The target was an HTH marR-type domain-containing protein.

Target sequence: MEKYKSIDHQLRATWQTVAKMYNEQAVKHDSTMATAFVLLNIDKVKGTPSTALGPLMGMEPTSLSRILKNMEDKGAISREKNPEDGRSVIIKLTAYGKEMRAISKGHVIQFNDTVMHHVTEKDLEGFFKVTSAINKLIATKEIYKEISKKAV

Starting minibinder: MKKEIKELADIGLNYIQVARQNGFLDADQYEKLEKIINEFKDFLMKNPSKKAVKILRKALFKIIRKVLKDPDKLLEILKEILKEAKKELQ

All structures and outcomes described here were computed, and none was measured in an experiment.

Round 1 introduced I11A+F61I and gave a predicted gain. In the binder's first helix, Ile11 had packed on the target's Phe128 and Lys129, while Ala11 kept only Lys129. In the third helix, Phe61 had covered the target's Glu121, Leu124 and Glu125, while Ile61 reached only Glu121. Binder Glu7 also stopped packing on Lys129.

In exchange, binder Asp10 gained a backbone hydrogen bond with target Ser132 and a salt bridge to Lys136, and binder Asn14 settled against Ser132. The smaller side chains may have let the first helix seat better, though neither mutation could be credited alone. This variant became the working design.

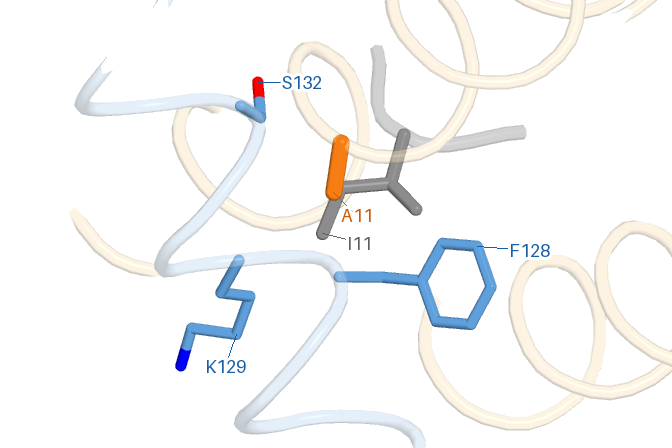
I11A beside target Phe128, Lys129 and Ser132, with the old side chain in gray, the new one in orange and target residues in blue. Only one of the repeated predictions is pictured each time, with dashes for its possible hydrogen bonds; the discussion ignores those that don't recur across predictions.

Round 2 tried A11S+R65E, which was predicted to bind much more weakly. Ser11 only grazed the target's Phe128, Lys129 and Ser132, and binder Glu7 lost its salt bridge to Lys129. In the third helix, Arg65 had formed a salt bridge with target Glu121, and Glu65 put a negative charge beside it instead. Repulsion was a plausible cause, but the serine may have contributed.

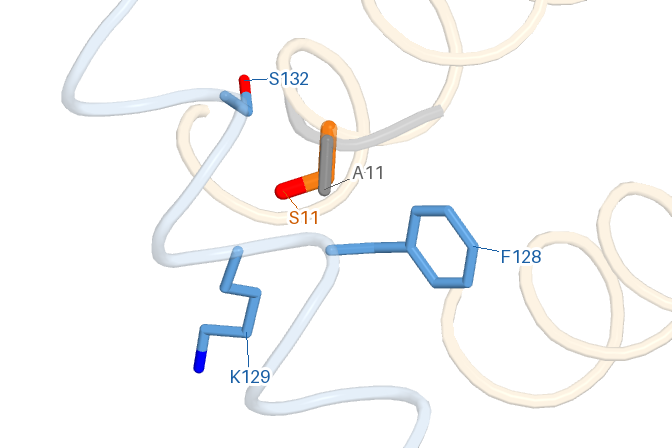
A11S with target Phe128, Lys129 and Ser132.

In round 3, F24E+K69L was strongly disfavored by the calculation. The binder's loop residue Phe24 had rested on a largely nonpolar patch formed by the target's Leu40, Lys105, Val108 and Ile109. Lys69, in the third helix, had packed on target Ile109 and Asp113 and formed a salt bridge with the latter. The variant could not be placed reliably, so its contacts were unknown. A carboxylate would be expected to suit that patch poorly, and leucine cannot pair with an aspartate.

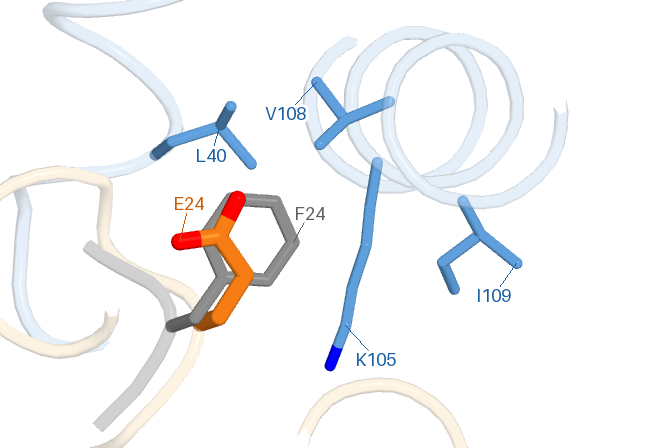
F24E with target Leu40, Lys105, Val108 and Ile109.

L68M, in round 4, reduced predicted binding. Leucine and methionine both packed on target Asn112 from the third helix, so the contacts did not explain the loss.

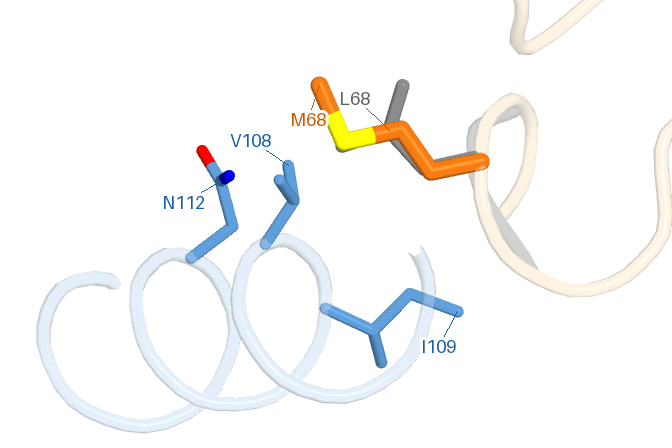
L68M with target Val108, Ile109 and Asn112.

Round 5 tested L60M, also in the third helix, and brought a predicted loss. Leu60 had only brushed target Glu125, and Met60 only brushed Phe128. With so little contact either way, the cause may have lain in the binder's own packing.

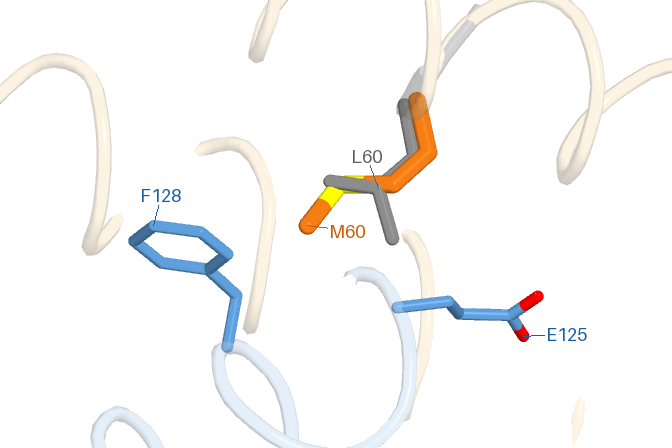
L60M with target Glu125 and Phe128.

G23P followed in round 6 and was predicted to weaken binding greatly. Gly23, in the binder's loop, had lightly touched the target's Leu40, Asn41 and Arg101. Proline packed on Asn41, but the distant salt bridge between binder Glu7 and target Lys129 disappeared. Proline restricts the backbone far more than glycine does, and it may have reshaped the loop and shifted the binder.

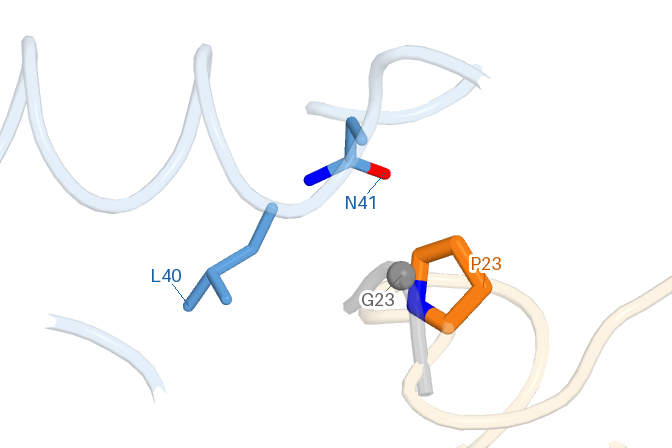
G23P with target Leu40 and Asn41.

Round 7 combined L60K+R65N, for a large predicted loss. No dependable binding arrangement emerged. The pair removed the arginine that bridged to target Glu121 and put a charge in place of Leu60, which had hardly met the target. Either the missing salt bridge or a disturbed binder core could have been responsible.

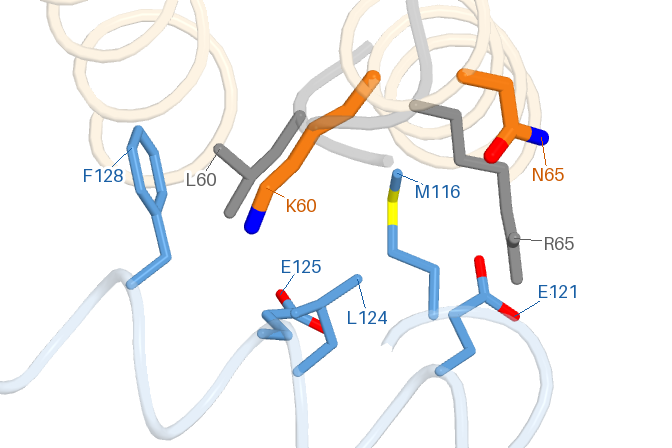
L60K+R65N with target Met116, Glu121, Leu124, Glu125 and Phe128.

With A11Y+K69M in round 8, predicted binding was sharply reduced, and the binder's position was again uncertain. Tyrosine may have been too bulky where Ala11 had fitted against target Lys129, and methionine lacked the charge that had paired Lys69 with target Asp113. The two effects could not be separated.

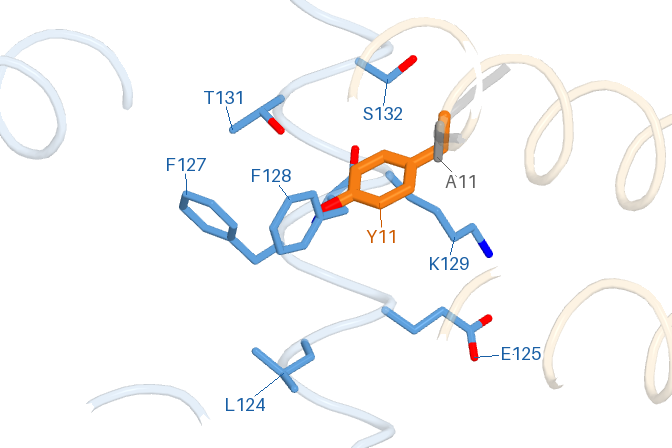
A11Y, with the variant laid onto the earlier design's pose, among target Leu124, Glu125, Phe127, Phe128, Lys129, Thr131 and Ser132.

Round 9 made the single mutation N14Q, which the calculation strongly disfavored. Asn14 had packed on the target's Ser132 and Asn135 and hydrogen-bonded to Asn135. Glutamine kept the packing but moved the hydrogen bond to Ser132. Binder Asp10 lost its own backbone hydrogen bond with Ser132, and Glu7 lost its salt bridge to target Lys129. One extra methylene apparently upset the polar network along the first helix.

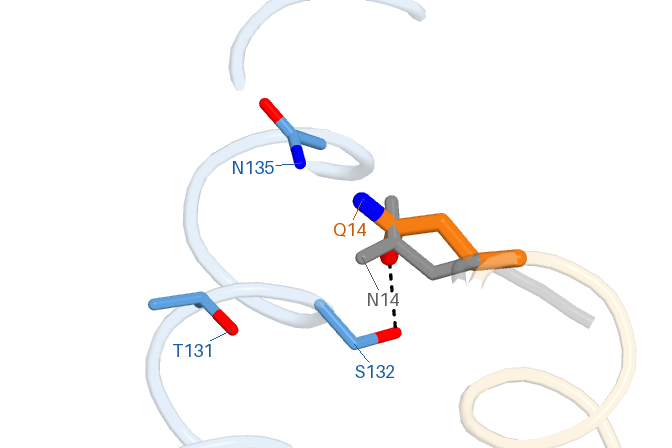
N14Q with target Thr131, Ser132 and Asn135.

In round 10, I61M was predicted to strengthen binding. Ile61 had packed only on target Glu121, whereas methionine reached Leu124 as well. Its longer, unbranched chain probably recovered a nonpolar contact without the bulk of the original phenylalanine. The mutation joined I11A in the working design.

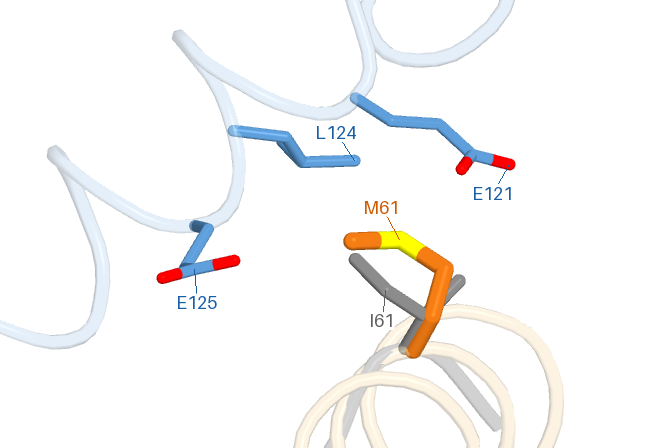
I61M with target Glu121, Leu124 and Glu125.

Round 11 paired N22Q+R57Y and gave a predicted loss. At the end of the first helix, asparagine and glutamine alike only skimmed the target's Phe37, Leu40 and Asn41. In the third helix, Tyr57 kept the packing on target Glu125, hydrogen-bonded to the backbone of Glu121 and removed a positive charge near Lys129, but it gave up the salt bridge from Arg57 to Glu125. Binder Glu7, Ala11 and Met61 gained packing on target Lys129, Phe128 and Glu125, respectively. The lost salt bridge may have outweighed these additions, although R57Y was not tested alone.

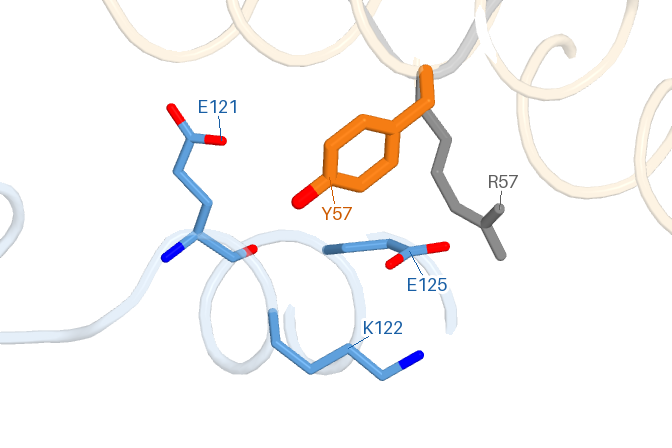
R57Y with target Glu121, Lys122 and Glu125.

F24L+L68K, in round 12, was predicted to bind far more weakly. Leu24 made no lasting contact with the target, leaving the patch that Phe24 had covered. Lys68 kept leucine's packing on target Asn112 and added a backbone hydrogen bond with Lys105, while binder Met61 reached target Glu125. Loss of the aromatic ring seemed the likelier cause, but changing Leu68 had also been costly in round 4.

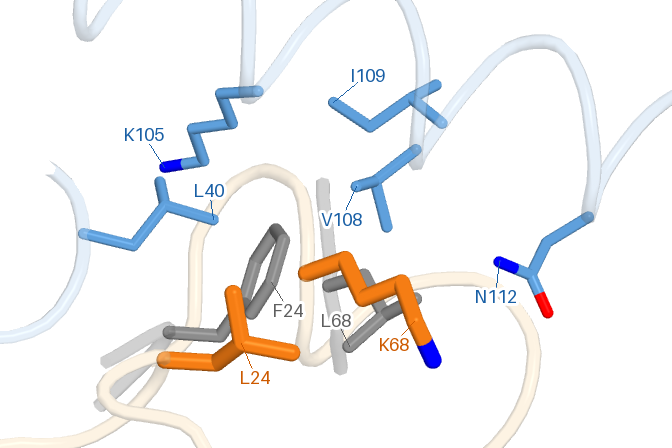
F24L+L68K with target Leu40, Lys105, Val108, Ile109 and Asn112.

Round 13 tested K69Y, and predicted binding was reduced. Tyrosine preserved the packing on the target's Ile109 and Asp113 but replaced the salt bridge to Asp113 with a neutral hydrogen bond. This suggested that the charge itself mattered, consistent with the leucine and methionine variants at this position.

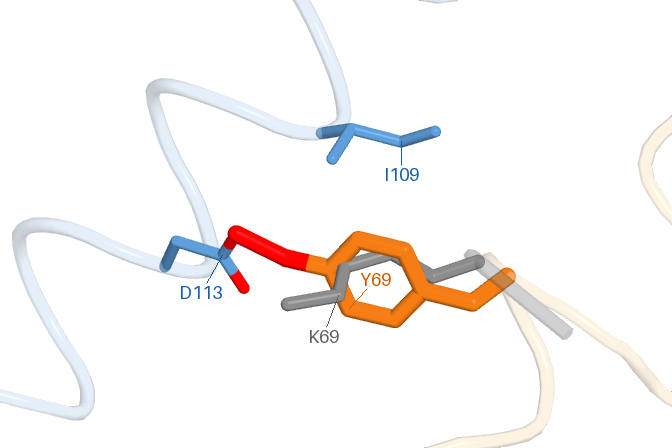
K69Y with target Ile109 and Asp113.

N22I, in round 14, left predicted binding essentially unchanged. Isoleucine packed on target Phe37, which Asn22 had only grazed, but this nonpolar contact at the edge of the interface brought no clear benefit. The working design kept Asn22.

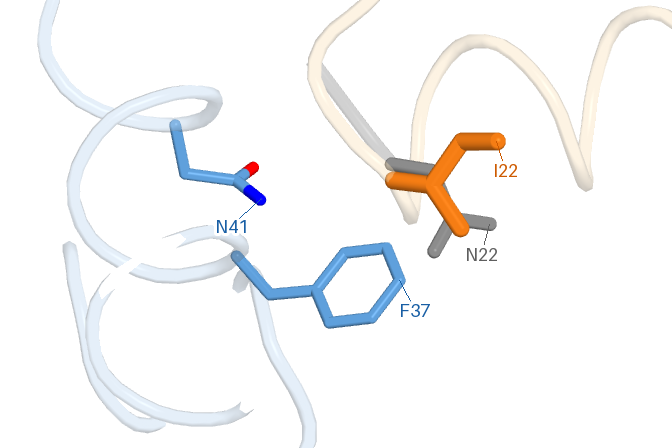
N22I with target Phe37 and Asn41.

In round 15, G23F was disfavored by the calculation. In the working design, Gly23 made a backbone hydrogen bond with target Arg101. Phe23 lost that bond and packed on the target's Leu40 and Asn41, while binder Phe24 lost contact with Leu40. The new ring seemed to compete with its neighbor. As with proline, added packing did not make up for replacing the glycine.

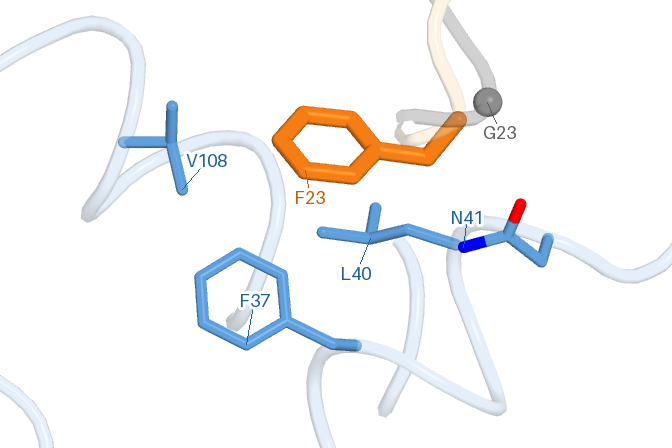
G23F with target Phe37, Leu40, Asn41 and Val108.

Round 16 tried F24M+I64W, which was predicted to weaken binding. Met24 kept the target's Leu40 and Lys105 but no longer reached Val108 or Ile109. In the third helix, Ile64 had packed on target Met116 and Phe128, whereas tryptophan left Met116 and lay on Leu124, Glu125 and Phe128. Both mutations gave up nonpolar partners, so either could have caused the loss.

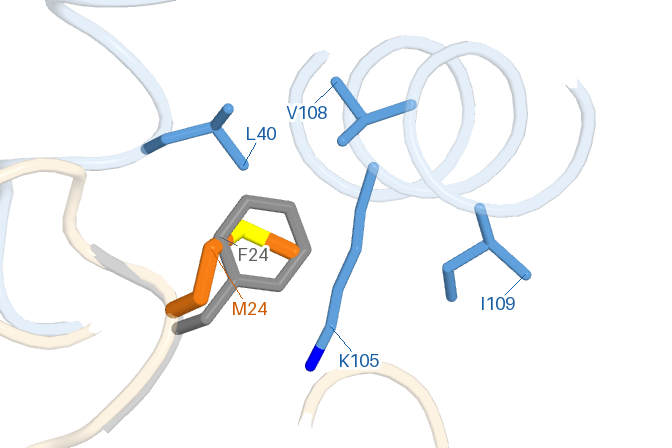
F24M+I64W with target Leu40, Lys105, Val108 and Ile109.

The best design overall came from round 10 and differed from the start by I11A+F61M. It was predicted to bind much more tightly than the starting minibinder, and its interface was modelled with confidence.

Final minibinder: MKKEIKELADAGLNYIQVARQNGFLDADQYEKLEKIINEFKDFLMKNPSKKAVKILRKALMKIIRKVLKDPDKLLEILKEILKEAKKELQ

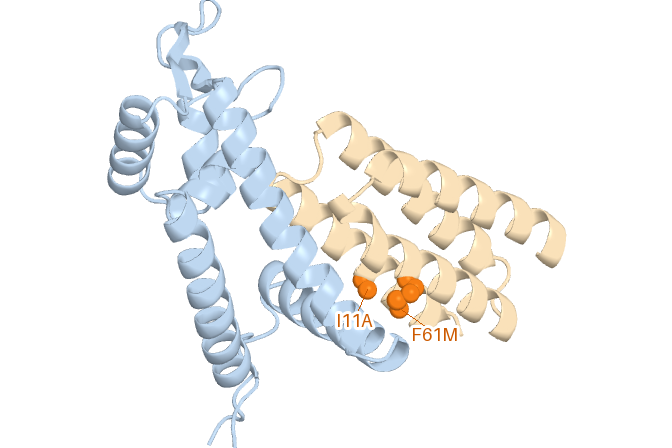
The whole final complex, with the target in pale blue, the binder in pale orange and the side chains that differ from the start as orange spheres.

Against this target, the predictions favored a closely fitted nonpolar surface flanked by complementary charges. In the binder's loop, that meant Gly23 followed by an aromatic Phe24 covering the target's Leu40, Lys105, Val108 and Ile109. The third helix did best with Met61 on target Glu121 and Leu124, Ile64 on Met116 and Phe128, Leu68 on Asn112, and leucine kept at position 60. Its positive Arg57, Arg65 and Lys69 paired with the target's Glu125, Glu121 and Asp113, respectively, though only position 69 was tested alone.

In the first helix, the favored design had a small nonpolar Ala11 against target Lys129 and the short amide of Asn14 at Ser132 and Asn135. Acidic Glu7 and Asp10 met the target's Lys129 and Lys136, while Leu8 and Tyr15, neither of which was varied, packed on Glu125 and Phe128.

The calculations disfavored replacing binder Gly23 or lengthening Asn14. They also disfavored every variant that changed Phe24 or Ala11 or removed one of the three positive charges, although most of these carried a second mutation. Extra contacts brought no predicted gain when they came at the cost of an existing salt bridge or hydrogen bond.